Side-chain chemistry of a nanobody against replication factor A protein 3

A protein surface that mixes hydrophobic and charged groups poses two problems at once: a binder must fit the nonpolar parts closely enough to displace water, and it must supply partners for any polar groups that it buries. The site considered here, on replication factor A protein 3 from Petrosaviidae, presented such a mixture across helices, strands and loops.

Target sequence: MDTSSPAAIVNGEILNKFVGRRVRTVVQVQRNEGGMVFGQSTDGHQLTIKSAMDIPVSHFMEVYGIAEHNQTIRAEVCTDFGPNFDAKAFDGLCKLANDKFKHLFL

Starting nanobody sequence: QLQLVESGGGLVQAGGSMRLSCAASRNIAVDNVGWHRQAPGKQRELVAKIVLTLIGYADSVKGRFTISRDNTKNTVYLQMNSLKVEDTAVYYCAAVDVTPETLYWGQGTQVTVSS

Backbone model:
């Protein structure tokens, strides 16, 4: 799967505005269960990731997939970024990507 | 503060390959990191960019250049294949830090492609 196709960079706060659209986000894994990941977005929201790969608890996972209702994403590609990830900087990236600097992310 | 140091440039024959490295002073996975180049008498242009897993290339280098990142070494690479004389330039690593929004540049590394 080519993750360079257009996808909105989102955090938990704005995810619900993108239902039905392809998104890119980061979650910290709290639990793995049968192809699902339950995790916390960088800004503190509970997210459910369907069709996810098994990623170690406490690791940060980039999710590229389709946003669904109820803070859920159907994953197309999951990428493990490990236990050390700058969650605050990711929220800053989301603001830049969805504001006046959109062109820097295409 | 973010420091960026490029290395790997030099002289190469057309059709050859070269890999540039950009070592960062901290983890840069969430930074928008790019390779830019400036040929003599021309404006600096973006060549390739990476942020998280999002990667983009200028049309002039698609299929020939590959950008990648090793987060354990805080290093971004540019693998350049099928080099052409028109690829001759000083290559700069740049990163956009989002907090505060600041653009950082390395010192540059010369790439010279001979026919």
């Amino acid at each position: 799967m080519d993750t360079s196709s257009p996808a909105a960079i989102v955090n938990g706060e704005i995810l619900n505005k993108f239902v039905g659209r392809r998104v890119r986000t980061v979650v910290q894994v709290q639990r793995n269960e049968g192809g699902m990941v339950f995790g916390q977005s960088t800004d503190g929201h509970q997210l459910t990731i369907k069709s996810a790969m098994d990623i170690p608890v406490s690791h940060f996972m980039e999710v590229y997939g389709i946003a669904e209702h109820n803070q859920t994403i159907r994953a197309e590609v999951c990428t493990d970024f490990g236990p050390n990830f700058d969650a605050k900087a990711f929220d800053g990236l989301c603001k830049l990507a969805n504001d006046k600097f959109k062109h820097l992310f295409l | 503060q973010l420091q960026l140091v490029e290395s790997g440039g030099g002289l190469v024959q057309a059709g050859g390959s070269m890999r540039l490295s950009c070592a960062a002073s901290r983890n840069i996975a969430v930074d928008n990191v790019g390779w830019h180049r400036q040929a003599p008498g021309k404006q600096r242009e973006l060549v390739a960019k990476i942020v998280l897993t999002l990667i983009g290339y200028a049309d002039s280098v698609k299929g020939r250049f590959t950008i990648s990142r090793d987060n354990t070494k805080n290093t971004v690479y540019l693998q350049m294949n099928s080099l052409k004389v028109e690829d001759t330039a000083v290559y700069y690593c740049a990163a956009v830090d989002v907090t505060p929004e600041t653009l950082y540049w390395g010192q540059g590394t010369q790439v010279t492609v001979s026919s």

All structures and binding effects below were computed, and experiments would be needed to confirm them. Residues were numbered sequentially along each chain, without an antibody numbering scheme. Every replacement was in the binder, and each mutant was compared with the reference, meaning the best design up to that point.

1. The replacement p.Val51Phe put an aromatic ring in CDR2, where valine had rested against Leu93 of a target helix. In the prediction, the mutant behaved as a compromised binder. No reliable bound structure emerged, so crowding by the larger ring was only a possible explanation.

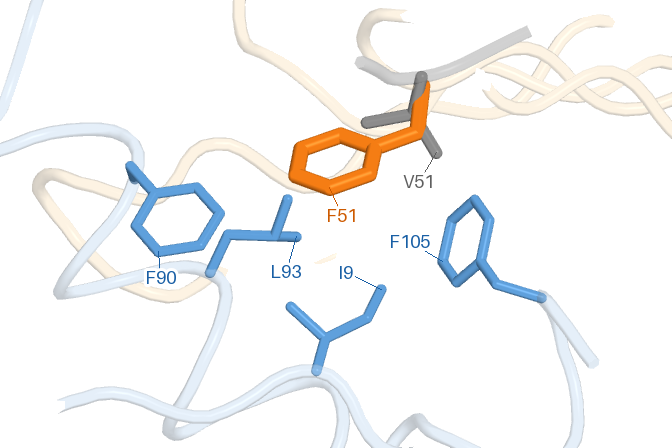
The p.Val51Phe site, with the old side chain in gray, the new one in orange, and target Ile9, Phe90, Leu93 and Phe105 in blue. These views use one predicted model apiece and draw its polar contacts as dashes; the text follows the consensus of the predictions, so the two can differ.

2. In CDR1, p.Val30Phe enlarged a side chain that had touched target Phe85 and Ala89. In this model, it appeared to leave the binder worse at binding the target. The complex could not be modelled with confidence. Both residues being hydrophobic, size or shape was the likelier difficulty.

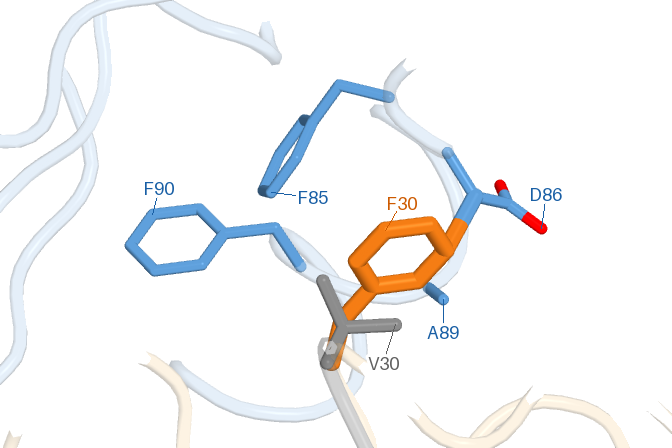
The p.Val30Phe site with target Phe85, Asp86, Ala89 and Phe90.

3. The replacement p.Leu54Phe exchanged a CDR2 leucine that had lain against Ser4, in the target's N-terminal loop. For binding to the target, it was predicted to be detrimental. The new contacts were uncertain, but a rigid ring may have adapted to this spot less easily than an aliphatic chain.

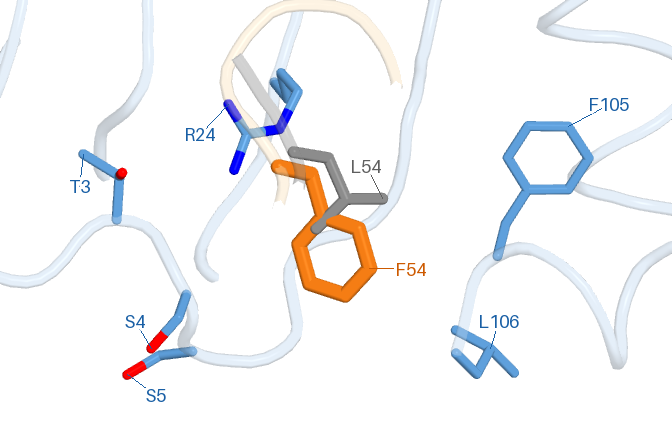
The p.Leu54Phe site with target Ser4, Arg24, Phe105 and Leu106.

4. Next door in CDR2, p.Ile55Trp altered a residue whose backbone had formed a hydrogen bond with target Ser4. The mutant was predicted to bind the target worse. Its placement on the target was unresolved. Tryptophan offered the same backbone groups, so its bulk may have disturbed their positioning.

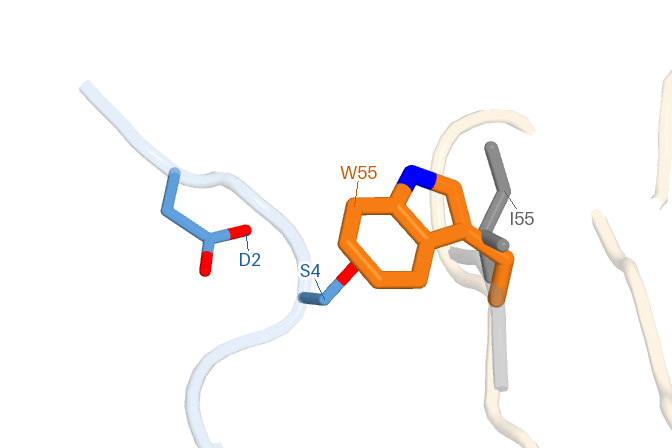
The p.Ile55Trp site with target Asp2 and Ser4.

5. In CDR1, p.Ala29Leu lengthened a side chain that had touched Phe81 on a target strand. The mutant behaved as an improved binder in the model and became the reference. Leu29 kept the contact with Phe81 and also reached target Phe85, probably covering aromatic surface that a methyl group had left exposed.

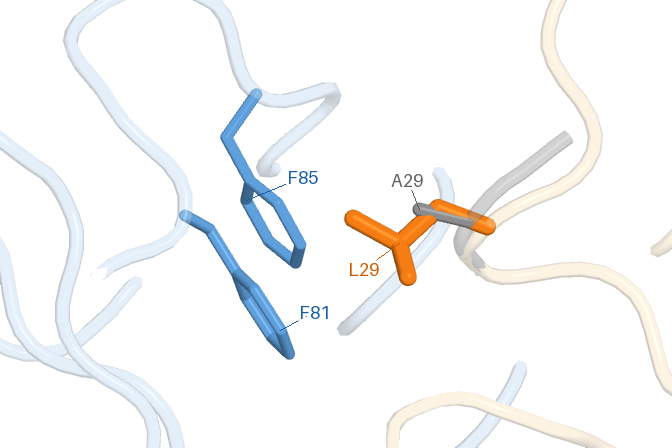
The p.Ala29Leu site with target Phe81 and Phe85.

6. The replacement p.Val30Leu added one carbon to the CDR1 residue lying against target Phe85 and Ala89. In this model, it appeared to leave the binder far worse at binding the target. No dependable pose was obtained. Together with the phenylalanine result, this suggested a space suited to compact, beta-branched valine, where even a conservative exchange could be costly.

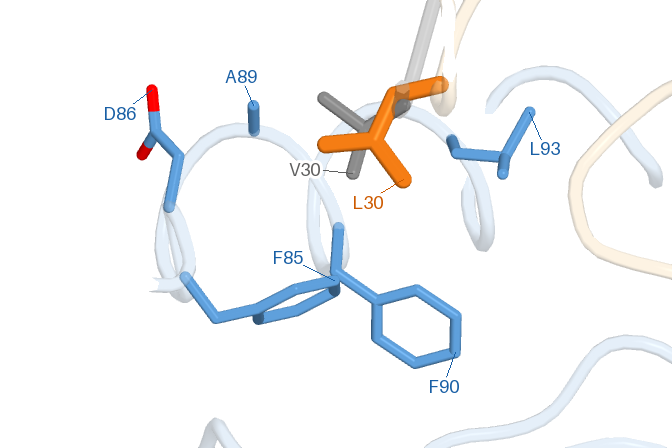
The p.Val30Leu site with target Phe85, Ala89, Phe90 and Leu93.

7. In CDR2, p.Thr53Gly removed a side chain altogether. Threonine had hydrogen-bonded to target Thr3, Arg24 and Glu62 through its hydroxyl, and to Thr3 and Glu62 through its backbone, while fitting against Glu62, Thr79 and Phe81. For predicted binding, the replacement was strongly detrimental. The mutant could not be placed reliably. Glycine presumably gave up both the hydroxyl bonds and the packing, and it may also have loosened the loop.

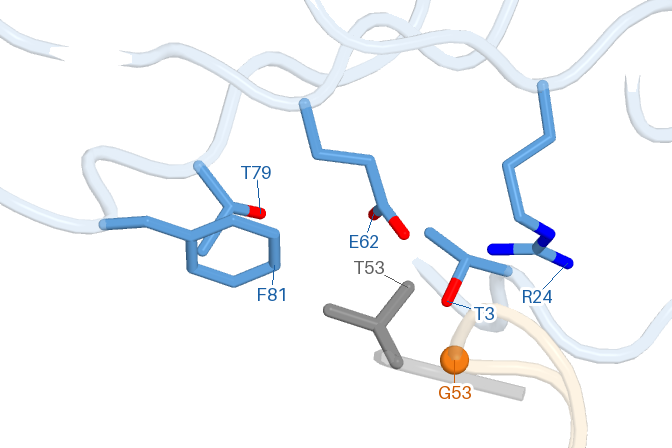
The p.Thr53Gly mutant laid onto the reference pose, with target Thr3, Arg24, Glu62, Thr79 and Phe81.

8. The replacement p.Thr53Arg put a long, positive side chain where the threonine hydroxyl had linked target Thr3, Arg24 and Glu62. The mutant was computed to bind the target far worse, and its bound geometry remained uncertain. Arginine could in principle have paired with Glu62, but it was probably too large and might have been repelled by Arg24.

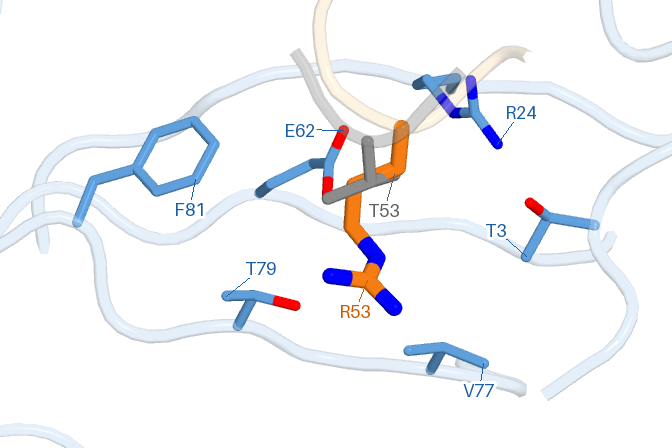
The p.Thr53Arg site with target Thr3, Arg24, Glu62, Val77, Thr79 and Phe81.

9. In CDR2, p.Leu54Thr placed a short, polar, beta-branched residue where leucine had touched target Ser4. The mutant behaved as a compromised binder in the calculation. Thr54 formed a hydrogen bond with target Arg24, but the backbone of binder Ile55 lost its bond to Ser4. Branching so close to the main chain may have suited this loop poorly.

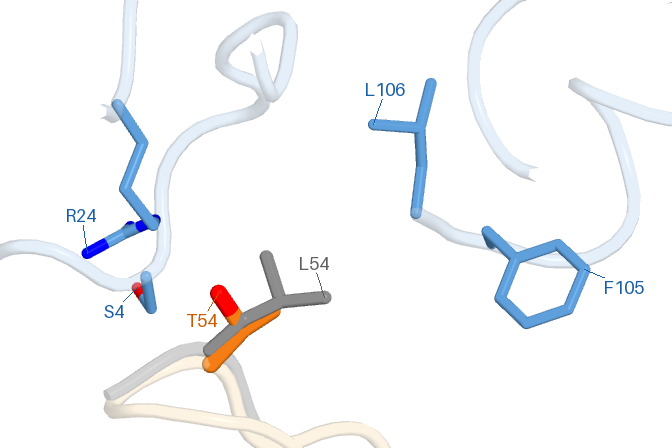
The p.Leu54Thr site with target Ser4, Arg24, Phe105 and Leu106.

10. The replacement p.Leu52Tyr changed a CDR2 leucine that had nestled among target Phe81, Phe85, Phe90 and Leu93. In this model, it appeared to leave the binder much worse at binding the target. There was no trustworthy complex to inspect. The hydrophobic cluster probably lacked room for the ring, a partner for its hydroxyl, or both.

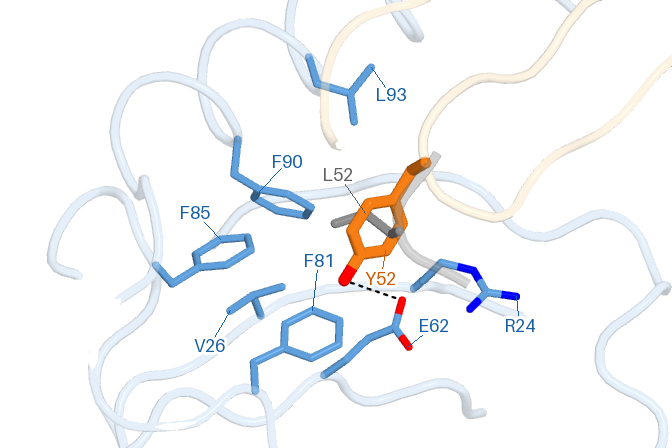
The p.Leu52Tyr site with target Phe81, Phe85, Phe90 and Leu93.

11. With p.Leu54Arg, a positive charge took the place of the CDR2 leucine beside target Ser4. For binding to the target, the replacement was predicted to be neutral, and the reference kept leucine. Arg54 hydrogen-bonded to the backbone of target Ser4, Ser5 and Leu106, but it also lay near target Arg24. Charge repulsion and the cost of shedding water may have cancelled the benefit of those bonds.

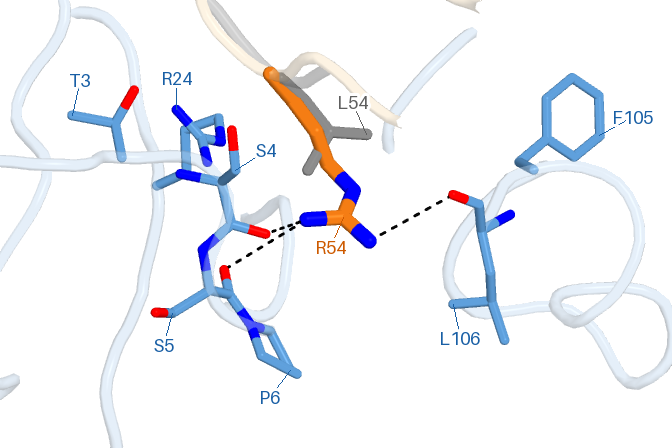
The p.Leu54Arg site with target Ser4, Ser5, Arg24 and Leu106.

12. The replacement p.Thr53Asp introduced a carboxylate where the CDR2 hydroxyl had bonded to target Thr3, Arg24 and Glu62. The mutant was predicted to bind the target far worse. No convincing arrangement was found, though repulsion from Glu62 was a plausible cause. With glycine and arginine also disfavored, the position seemed to need a small, neutral side chain able to donate and accept hydrogen bonds.

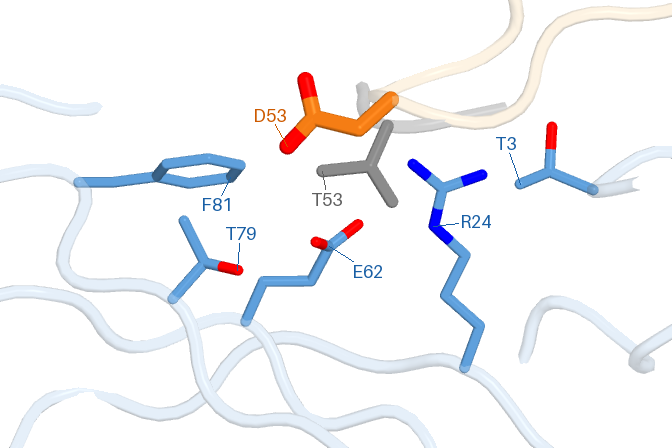
The p.Thr53Asp site with target Thr3, Arg24, Glu62, Thr79 and Phe81.

13. In CDR1, p.Val30Glu substituted a longer, acidic residue for the valine touching target Phe85 and Ala89. The mutant behaved as a severely compromised binder in the model. Its contacts could not be assigned with confidence. Like phenylalanine and leucine, glutamate probably exceeded the available space, and it would also have brought a charge to nonpolar surface.

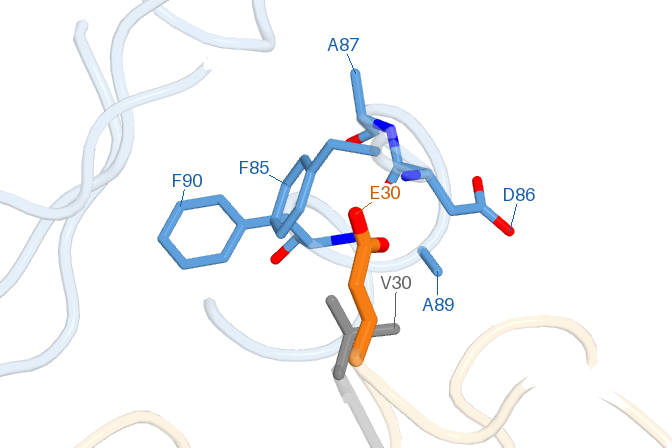
The p.Val30Glu mutant laid onto the reference pose, with target Phe85, Asp86, Ala89 and Phe90.

14. In CDR3, p.Val96Phe enlarged a valine that had only grazed target Leu96 and Leu104. In this model, it appeared to leave the binder better at binding the target, and it joined Leu29 in the reference. Binder Phe96 settled against Leu96 on the target helix, although binder Leu54 lost its contact with target Ser4. The ring probably spanned a gap that valine had been too short to fill.

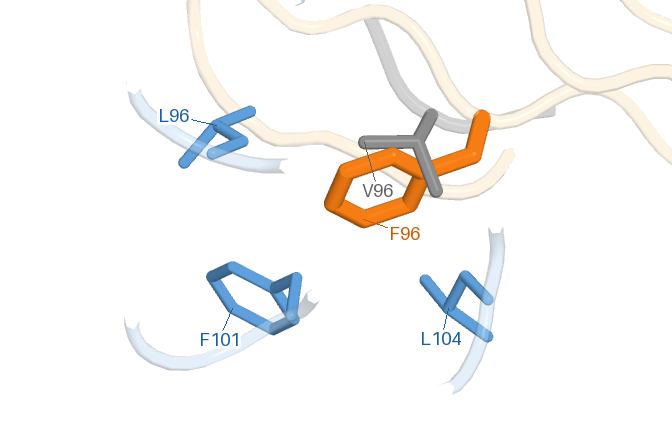
The p.Val96Phe site with target Leu96, Phe101 and Leu104.

15. The replacement p.Asn32Pro changed a CDR1 asparagine that had hydrogen-bonded to the backbone of target Leu104 and leaned on Phe105. For predicted binding, it was beneficial, and this mutant became the reference. Pro32 gave up the hydrogen bond, stayed against Phe105 and gained contact with target Leu93. Added nonpolar packing, perhaps helped by a stiffer loop, seemed to outweigh the lost bond.

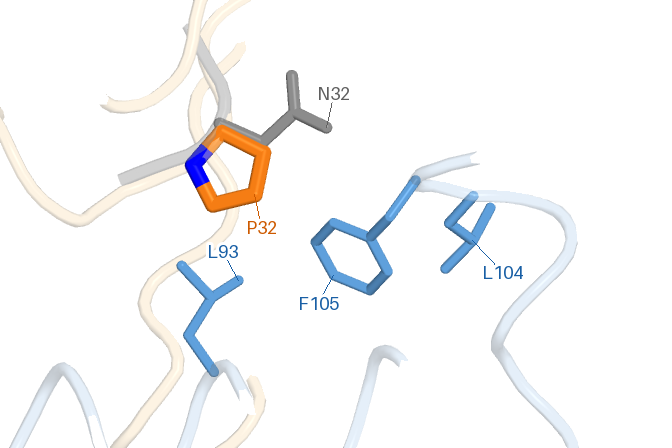
The p.Asn32Pro site with target Leu93, Leu104 and Phe105.

16. In CDR2, p.Val51Leu modestly lengthened the side chain resting on target Leu93. The mutant was predicted to bind the target about as well, so valine stayed. Leu51 still touched Leu93, but binder Val30 lost contact with target Phe90 and Leu93, and binder Pro32 with Leu93. The position apparently absorbed one extra carbon at its neighbours' expense, whereas phenylalanine may have been too much to accommodate.

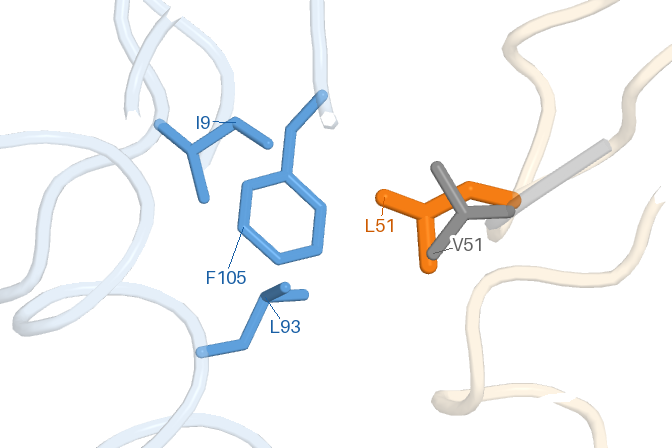
The p.Val51Leu site with target Ile9, Leu93 and Phe105.

17. The replacement p.Leu54Gln introduced a neutral amide in CDR2, where leucine by now lay against target Arg24. In the prediction, the mutant behaved as a binder equivalent to the reference, and it was not carried forward. Gln54 kept that contact and added a hydrogen bond to Arg24, while binder Thr53 lost its bonds to target Thr3 and binder Ile55 its bond to target Ser4. The gains and losses may have balanced.

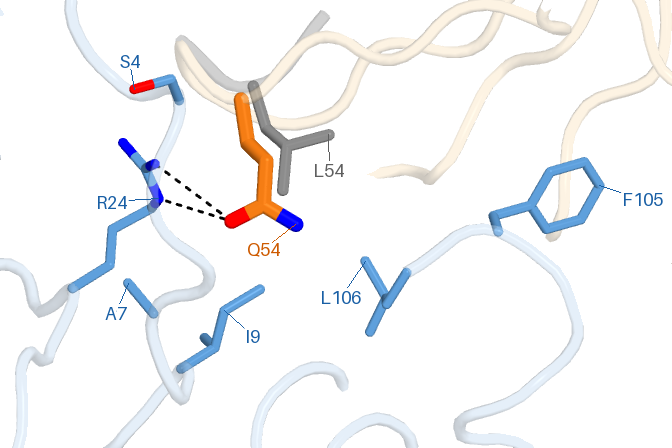
The p.Leu54Gln site with target Ser4, Arg24, Phe105 and Leu106.

18. The replacement p.Leu54Thr was made again, now in the reference containing Phe96 and Pro32, where leucine touched target Arg24. In this model, it appeared to leave the binder worse at binding the target. Thr54 hydrogen-bonded to Arg24, and the bonds to target Thr3 and Ser4 disappeared. Glutamine had lost the same bonds without a net penalty, so those losses alone did not explain the result. The difference may have been that the shorter threonine did not also pack against Arg24.

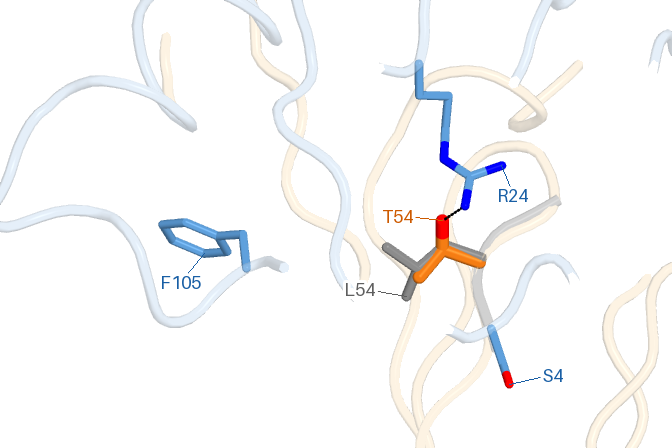
The p.Leu54Thr site with target Ser4, Arg24 and Phe105.

The best design overall combined p.Ala29Leu, p.Asn32Pro and p.Val96Phe. It was predicted to bind far better than the starting nanobody, and its interface was modelled with moderate confidence.

Final nanobody sequence: QLQLVESGGGLVQAGGSMRLSCAASRNILVDPVGWHRQAPGKQRELVAKIVLTLIGYADSVKGRFTISRDNTKNTVYLQMNSLKVEDTAVYYCAAFDVTPETLYWGQGTQVTVSS

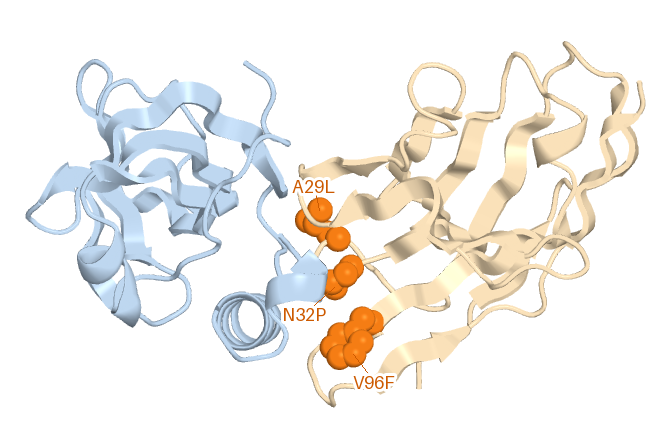
The whole final complex, with the target in pale blue, the binder in pale orange and the side chains that differ from the start as orange spheres.

Taken together, the predictions favored a binder that covered the target's Phe81, Phe85, Phe90, Leu93, Leu96 and Phe105 with closely fitted nonpolar side chains. On the binder, that meant leucine at 29, proline at 32 and phenylalanine at 96, around a core of Val30, Leu52 and either valine or leucine at 51. Beside this patch, they favored Thr53 as a small, neutral partner for target Arg24 and Glu62, and isoleucine over tryptophan at 55, where the backbone met target Ser4. Binder position 54 was more permissive, accepting leucine, arginine or glutamine, all flexible and unbranched at the beta carbon.

The predictions argued against larger or charged residues at binder position 30, glycine or a charge at 53, threonine at 54, and the aromatic residues tried at 51, 52, 54 and 55. Extra hydrophobic bulk was favored where a small side chain had left nonpolar target surface within reach, and disfavored where the fit already seemed close.